The binder covers a strongly basic surface of a DUF2218 domain-containing protein from Corynebacterium, where helices and loops present arginines and lysines alongside a few histidines and a phenylalanine. The starting design is an acidic, helical minibinder of 66 residues. All structures here are predicted, and each verdict on binding comes from scoring those modelled interfaces, not from measurement.

Target sequence: MTTESTAHVITDRPGRYGKQLTSHLGRRLQSSWDAEAEHGQITFGGEEFSGGLVGEVTLTAAEGTLLLELTTEEQHVEQIESVVGRHLVGFGKKDELNVSFERSNGTAGTSYTAADAPGPKPREER

Starting binder: SDEEFLEKFFDYYSEYEVNEIVEEAIDEGLITEEFVEATDFNYEKLFEEYLPDYAYEKYGAEILAQ

This is the structural model for those sequences.
Amino acid sequence: MTTESTAHVITDRPGRYGKQLTSHLGRRLQSSWDAEAEHGQITFGGEEFSGGLVGEVTLTAAEGTLLLELTTEEQHVEQIESVVGRHLVGFGKKDELNVSFERSNGTAGTSYTAADAPGPKPREER
Amino acid sequence: SDEEFLEKFFDYYSEYEVNEIVEEAIDEGLITEEFVEATDFNYEKLFEEYLPDYAYEKYGAEILAQ
């Protein structure tokens, strides 16, 4: 069953984060970013490293907001939200980004803040 | 050498920590956000080609103390 999940990320730098996320995830996933349109996409194509996640993410920068639209299977939606949301809040620590997903299937979407960002490298003396 | 130091720098810091260091370099006026975007956020090339001394002067003592 296909579902949609949407987040509106409030930021003064939506194009920066849209390009940054697509560039980062594009190292291993199919992605594109159109700087003139300030629009891009990331495709989860069932790759083994992701645990077989399948879905499409579109990113649209507008004034004051980065729009994230996920189209995927219900069984994948939470994990794709986590991948997208945790990376964004990790890159956006200075701006204290918040990512909250709302789903079309009536279930609660997940939310991410700086506390959910990937942590620093572990070190004995850190 | 500068190359050996940068290898240690990127081994010591995560990519998210390096991102915060780049944000600070932008705030200090050493590089612009537009330029960082134009490099596709390739921080290894950014420090190697454009900020080779910045990482050493700002963070060298911490990295070399380990």

Each mutant is built on the baseline, the best design so far, and compared with it. Edits always refer to binder residues.

## Mutant 1: four positions

The edits are Tyr13Trp/Ser14Asp/Asp27Gln/Phe41Met. Loop residues Tyr13 and Ser14 only graze the target around Lys121 and Arg123. Asp27 forms a salt bridge with target Lys94, and Phe41 rests against target Arg16, Lys19 and Gln20.

Predicted affinity falls sharply, and no reliable complex emerges. Losing the charge pair or the aromatic ring could be responsible, but this mutant cannot separate the edits.

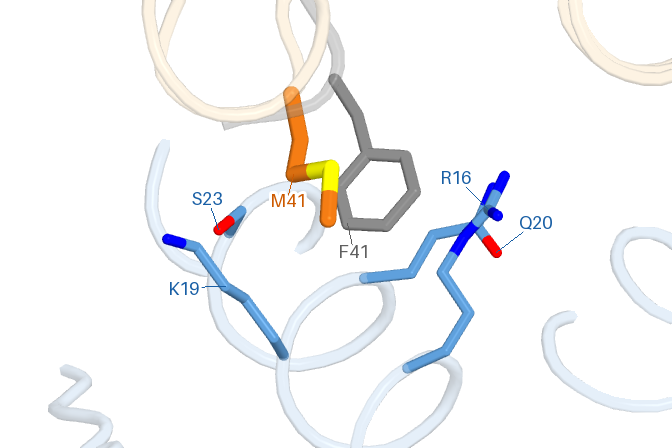
Phe41Met beside target Arg16, Lys19, Gln20 and Ser23, with the old side chain gray, the new one orange and target residues blue. Here and below, any dashes link polar atoms that lie close in one sampled model; only those that persist from model to model count as bonds in the text.

## Mutant 2: positions 13 and 33

Tyr13Leu/Glu33His changes the lightly touching tyrosine and a helix 3 glutamate that pairs with target Arg13 and Arg16.

The calculation strongly disfavors it. Leu13 gains a backbone hydrogen bond to target Lys121, and His33 hydrogen-bonds to both arginines, but its predecessor's salt bridges are gone, as is the one from binder Asp40 to target Lys19. A mostly neutral histidine probably suits the arginines less well, though the leucine may share the blame.

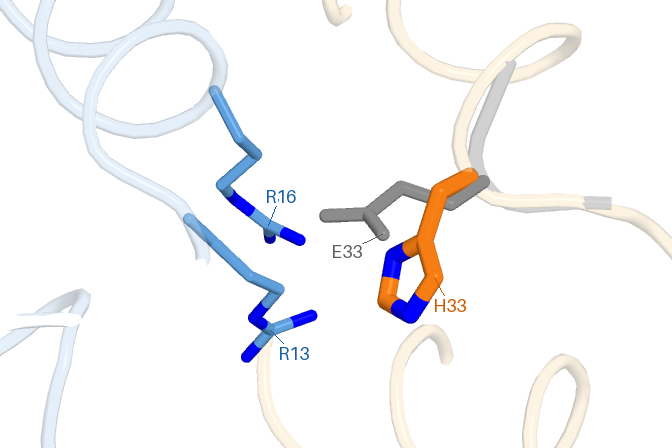
Glu33His with target Arg13 and Arg16.

## Mutant 3: Tyr13 and three carboxylates

Tyr13Trp/Glu17Tyr/Asp27Gln/Asp40His replaces the loop tyrosine and three acids. Glu17 pairs with target Arg123 and Arg126, Asp27 with target Lys94, and Asp40 with target Lys19.

This combination is predicted to impair binding severely, and the binder's placement becomes uncertain. Removing so much negative charge opposite a basic surface is a plausible cause.

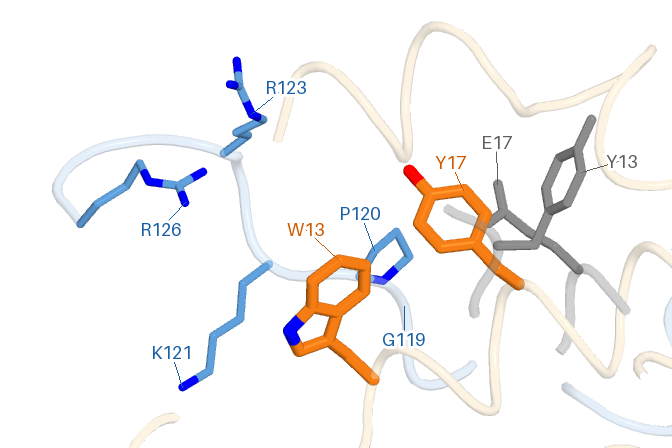
Glu17Tyr and Tyr13Trp near target Pro120, Lys121, Arg123 and Arg126.

## Mutant 4: positions 10, 17, 37 and 41

Next comes Phe10Glu/Glu17Asp/Glu37Leu/Phe41Leu. Phe10 and Glu37 make backbone hydrogen bonds to target Lys121 and Lys19, respectively. Glu17 reaches target Arg123 and Arg126, while Phe41 lies on the target helix bearing Arg16.

Predicted affinity drops steeply, leaving no trustworthy pose. The loss of two aromatic rings and the shorter acid at 17 are all possible causes.

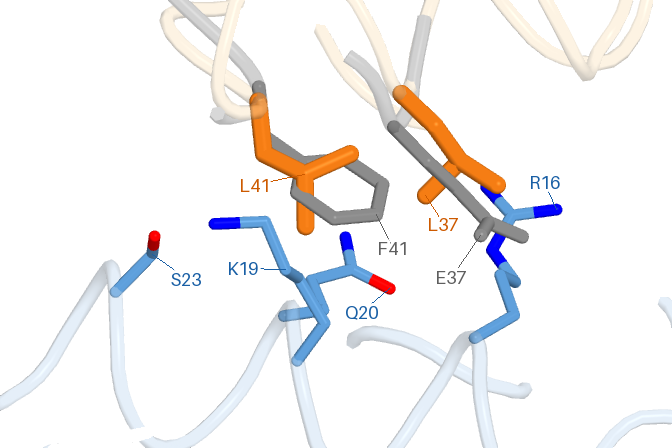
Phe41Leu and Glu37Leu by target Arg16, Lys19, Gln20 and Ser23.

## Mutant 5: position 41

Phe41Met now appears alone, replacing the ring that lies against target Arg16, Lys19 and Gln20.

It is heavily disfavored by the calculation, which finds no convincing complex. Methionine is hydrophobic too, so the site probably needs the broad, rigid face of a ring against those long side chains. This edit could by itself account for mutant 1.

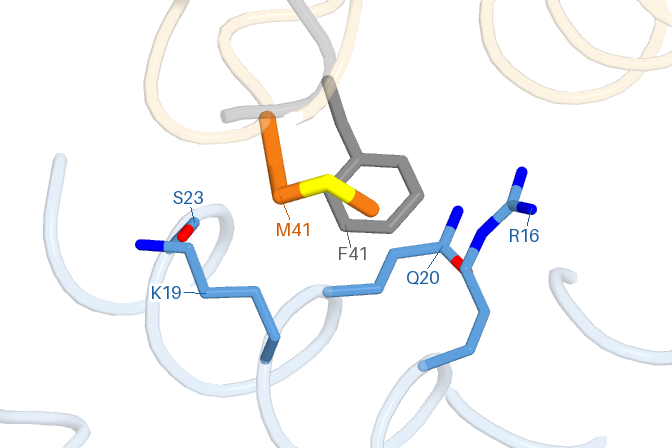
Phe41Met with target Arg16, Lys19, Gln20 and Ser23.

## Mutant 6: three aromatics and Glu23

Tyr13Leu/Tyr16Gln/Glu23Arg/Phe41His revisits positions 13 and 41 and alters helix 2. There, Tyr16 hydrogen-bonds to target His87 and contacts target Gly90, Phe91 and Pro118, while Glu23 bridges target Arg13 and Arg16.

Predicted affinity falls a long way, with no dependable pose. Arg23 would put positive charge beside two arginines, and Gln16 would give up aromatic packing, but neither is isolated here.

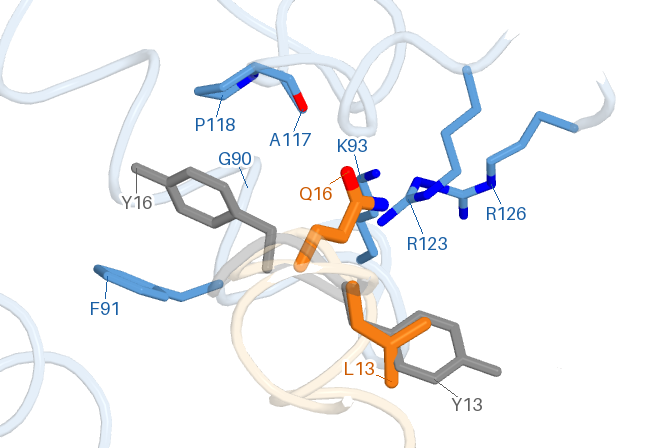
Tyr16Gln and Tyr13Leu, laid onto the earlier design's pose, near target Gly90, Phe91, Pro118, Arg123 and Arg126.

## Mutant 7: position 23

Glu23Asp shortens the acid that pairs with target Arg13 and Arg16 and leans on target Lys94.

The edit is predicted to impair binding. Asp23 keeps the same partners, while elsewhere binder Glu20 gains a salt bridge to target Lys93 and binder Asp40 loses its own to target Lys19. The contacts give no clear explanation, though the shorter reach may strain the fit.

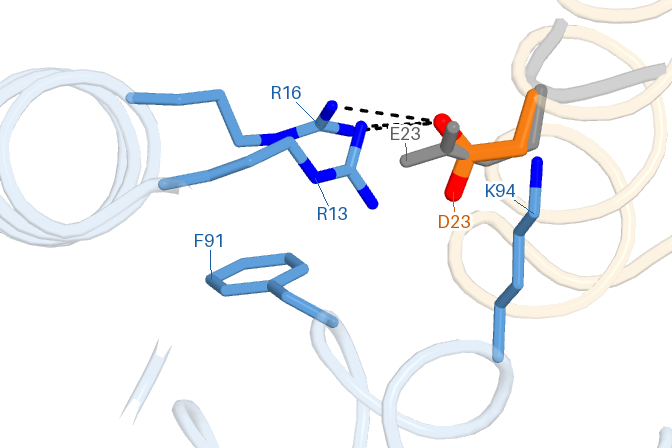
Glu23Asp among target Arg13, Arg16, Phe91 and Lys94.

## Mutant 8: position 23 again

Glu23Gly removes the side chain that meets target Arg13, Arg16 and Lys94.

The calculation disfavors this strongly and cannot place the binder reliably. Together with the aspartate result, this suggests that both charge and length matter. Glycine may also destabilize helix 2.

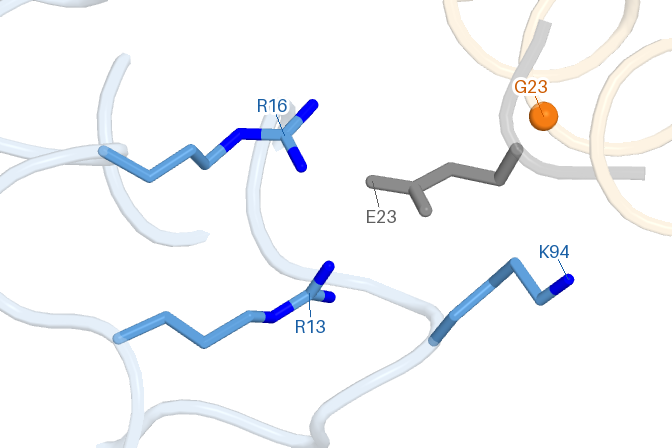
Glu23Gly facing target Arg13, Arg16 and Lys94.

## Mutant 9: positions 35 and 52

Phe35Glu/Pro52Ala alters helices 3 and 4 at residues with no persistent target contact.

Predicted affinity rises, and this mutant becomes the baseline. Neither new residue engages the target, and binder Glu33 even loses its salt bridge to target Arg16, so contacts do not explain the gain. Alanine may steady helix 4, or the added negative charge may complement the target.

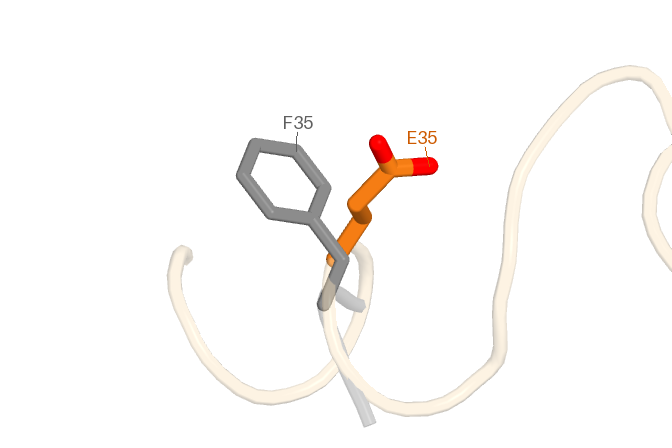
Phe35Glu, with no target residue close enough to draw.

## Mutant 10: positions 19 and 40

In Asn19Leu/Asp40Ser, the outgoing asparagine hydrogen-bonds to target Gln20 and the backbone of target Phe91. The aspartate pairs with target Lys19.

A large fall in predicted affinity follows, and the pose is unresolved. Leucine cannot make the amide's hydrogen bonds and serine cannot form a salt bridge, so either may be costly.

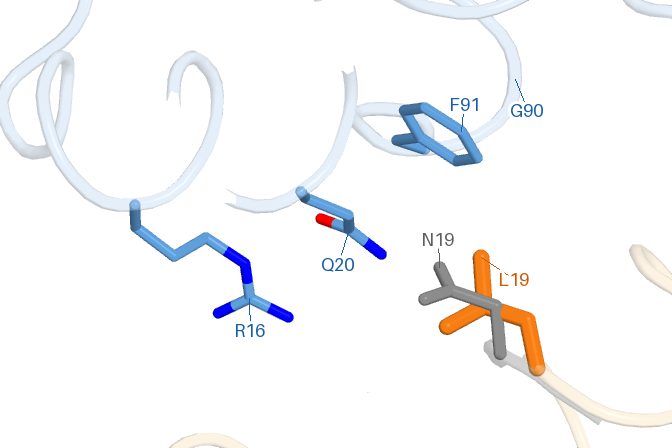
Asn19Leu beside target Arg16, Gln20, Gly90 and Phe91.

## Mutant 11: position 62

Glu62Leu replaces a helix 4 residue that only brushes target Arg123.

Predicted affinity is essentially unchanged, and the baseline stays. Leu62 makes no lasting target contact, suggesting that this peripheral charge contributes little.

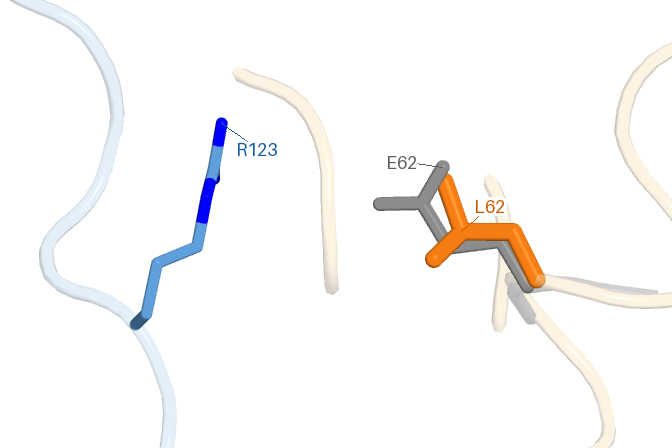
Glu62Leu near target Arg123.

## Mutant 12: position 16

Tyr16Phe removes the hydroxyl from a ring that hydrogen-bonds to target His87 and sits against target Gly90, Phe91 and Pro118.

This is predicted to improve binding and is carried forward. Phe16 packs against all of those residues, including His87, and binder Tyr12 gains contact with target Arg126. The largely nonpolar patch probably values the ring more than the hydrogen bond, since a partly buried hydroxyl must shed water.

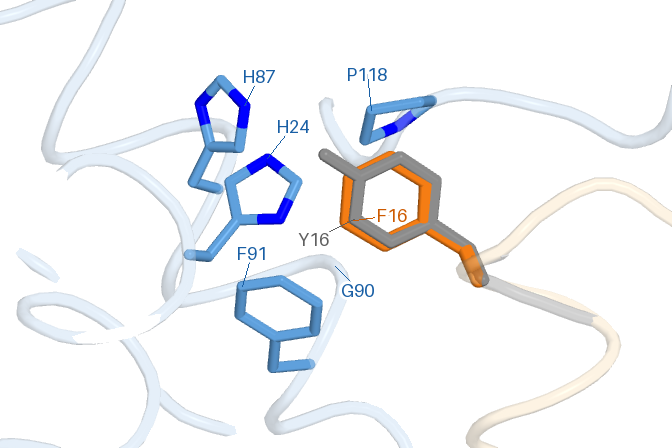
Tyr16Phe among target His24, His87, Gly90, Phe91 and Pro118.

## Mutant 13: position 7

Glu7Arg reverses a charge on helix 1, at a residue with no regular partner on the target.

The calculation is indifferent, so the edit is not kept. Arg7 also stays clear of the target, which probably explains why its positive charge is tolerated.

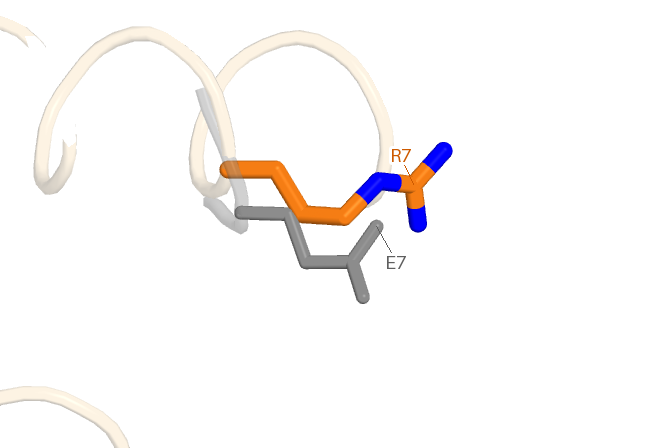
Glu7Arg, with no target residue within drawing range.

## Mutant 14: positions 14, 15, 41 and 43

The edits are Ser14Thr/Glu15Asn/Phe41Asp/Tyr43Asn. In the baseline, Ser14 touches target Lys121, and Glu15 hydrogen-bonds to target His24 and pairs with target Arg27. Phe41 covers target Arg16, Lys19 and Gln20, and Tyr43 hydrogen-bonds to that glutamine.

The set is predicted to impair binding greatly, and no credible pose remains. Losing Phe41 is a likely contributor, given mutant 5, despite the acid offered to its basic neighbors. The other edits cannot be judged separately.

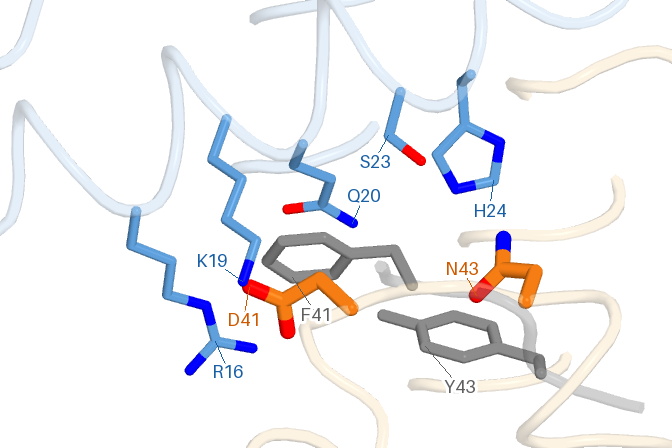
Phe41Asp and Tyr43Asn by target Arg16, Lys19, Gln20, Ser23 and His24.

## Mutant 15: position 27

Asp27Glu lengthens the acid paired with target Lys94.

Predicted affinity holds about level, and the baseline is retained. Glu27 makes the same salt bridge, probably because the flexible lysine accommodates either length.

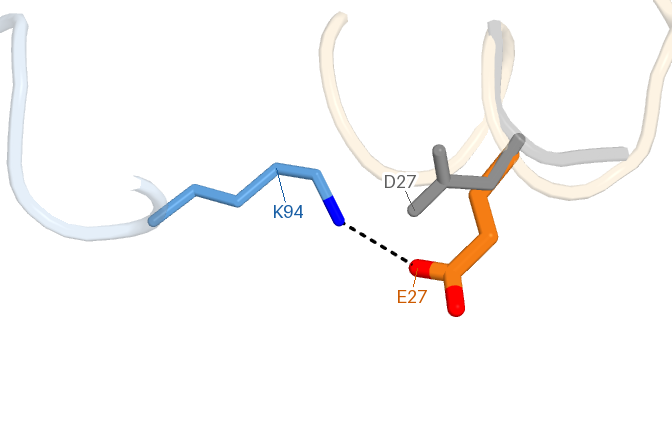
Asp27Glu opposite target Lys94.

## Mutant 16: position 2

Asp2Asn neutralizes a residue near the binder's N-terminus that has no stable target contact.

The calculation shows no real preference, and the edit is set aside. Asn2 likewise remains outside the interface. Binder Ser14 loses contact with target Lys121, apparently at little cost.

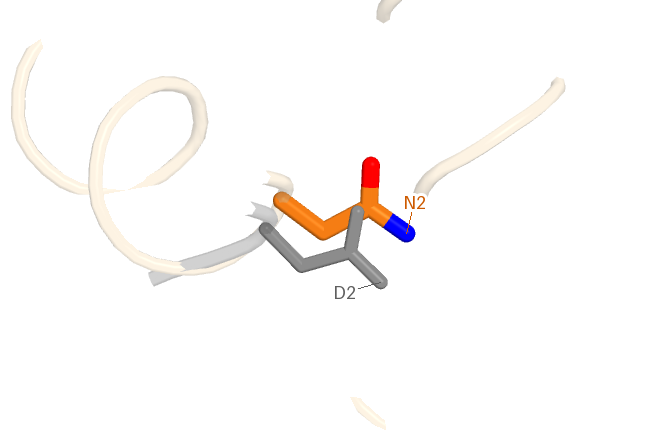
Asp2Asn, with no target residue near enough to show.

## Mutant 17: position 13

Tyr13Asp puts an acid in place of the loop tyrosine that skims target Lys121 and Arg126.

Predicted affinity plunges, and the binder shifts on the target. Asp13 only grazes target His24, binder Asp2 meets target Phe49 and Ser50, and binder Glu15's neighbors Asp11 and Ser14 lose hold of target Lys121. The tyrosine may shape the binder's own loop, which would also fit the poor results of mutants carrying leucine or tryptophan here.

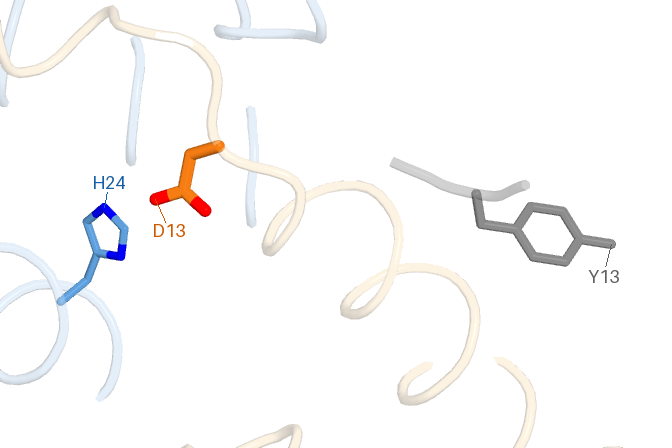
Tyr13Asp near target His24, with the old binder laid onto the new pose.

## Mutant 18: positions 11, 27, 37 and 49

Asp11Glu/Asp27Glu/Glu37Ser/Glu49Lys spans all four helices. Asp11 and Glu37 make backbone hydrogen bonds to target Lys121 and Lys19, respectively. Asp27 pairs with target Lys94, and Glu49 has no consistent target contact.

The calculation favors the combination, which becomes the baseline. Glu11 and Glu27 preserve the old contacts, and Lys49 stays off the interface. Ser37 adds a side-chain hydrogen bond to target Lys19, and binder Phe10 regains its backbone bond to target Lys121. These bonds may help, but no single edit can be credited, and Asp27Glu alone was neutral.

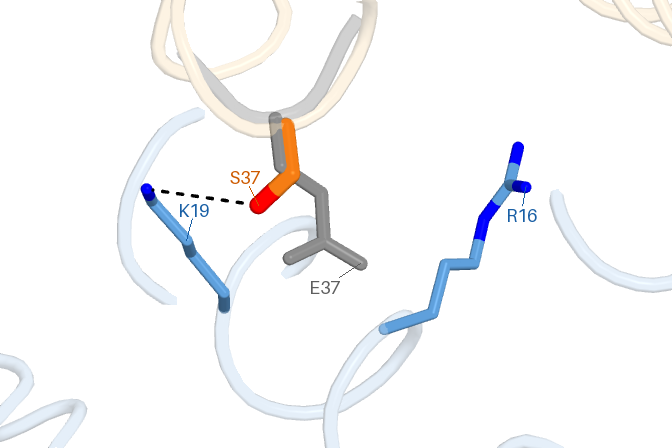
Glu37Ser beside target Arg16 and Lys19.

## Mutant 19: position 10

Phe10Tyr adds a hydroxyl to a helix 1 residue whose backbone hydrogen-bonds to target Lys121.

It is predicted to impair binding markedly and is dropped. Tyr10 loses that bond and makes only glancing contact with the lysine. The hydroxyl may disturb packing within the binder and displace the backbone.

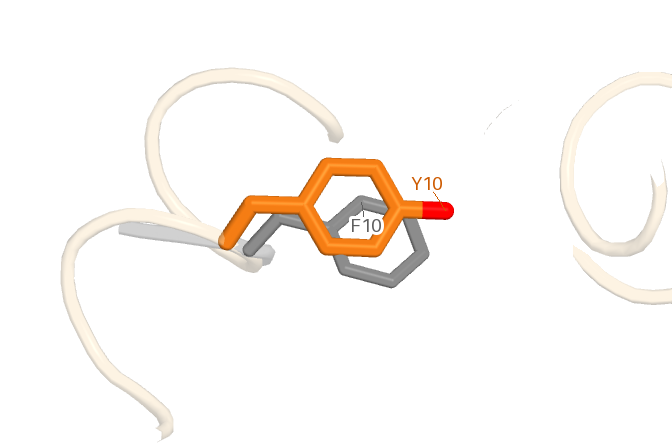
Phe10Tyr, with no target residue close enough to appear.

## What the target wants

The best design overall is mutant 18, which carries Asp11Glu/Tyr16Phe/Asp27Glu/Phe35Glu/Glu37Ser/Glu49Lys/Pro52Ala. Its modelled interface is confident, and its predicted affinity is far above that of the start.

Final binder: SDEEFLEKFFEYYSEFEVNEIVEEAIEEGLITEEEVSATDFNYEKLFEKYLADYAYEKYGAEILAQ

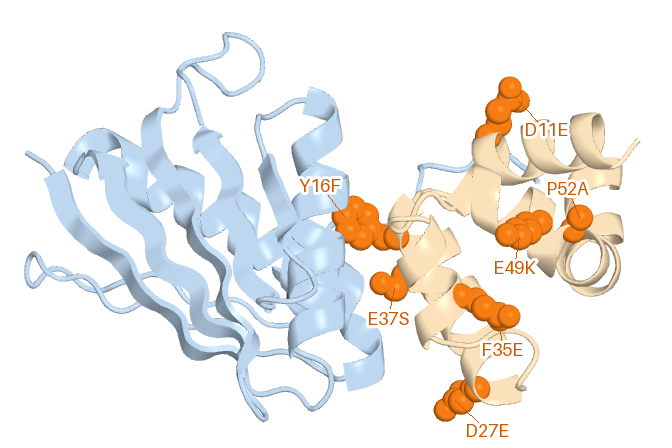
The final complex, with the target pale blue, the binder pale orange and side chains that differ from the start as orange spheres.

The predictions favor an acidic binding face with well-placed aromatic rings. Single edits give the clearest support for Phe41 against target Arg16, Lys19 and Gln20, for Phe16 on the patch around target Phe91, and for a full-length glutamate at 23 reaching target Arg13 and Arg16. Either acid serves at 27, opposite target Lys94. Phe10 and Tyr13 are also best retained, probably because they support the backbone that meets the target's Lys121 loop.

Other contacts were tested only in combination. Binder Glu15, Glu17, Glu33 and Asp40 pair with target Arg27, Arg123, Arg13 and Lys19, respectively, while binder Asn19, Ser37 and Tyr43 supply hydrogen bonds.

The calculations argue against replacing Phe41, shortening or removing the acid at 23, adding a hydroxyl at 10, or placing an acid at 13. Charge changes at peripheral positions 2, 7 and 62 make little predicted difference, so what appears to count most is an acid positioned where it can reach a basic partner.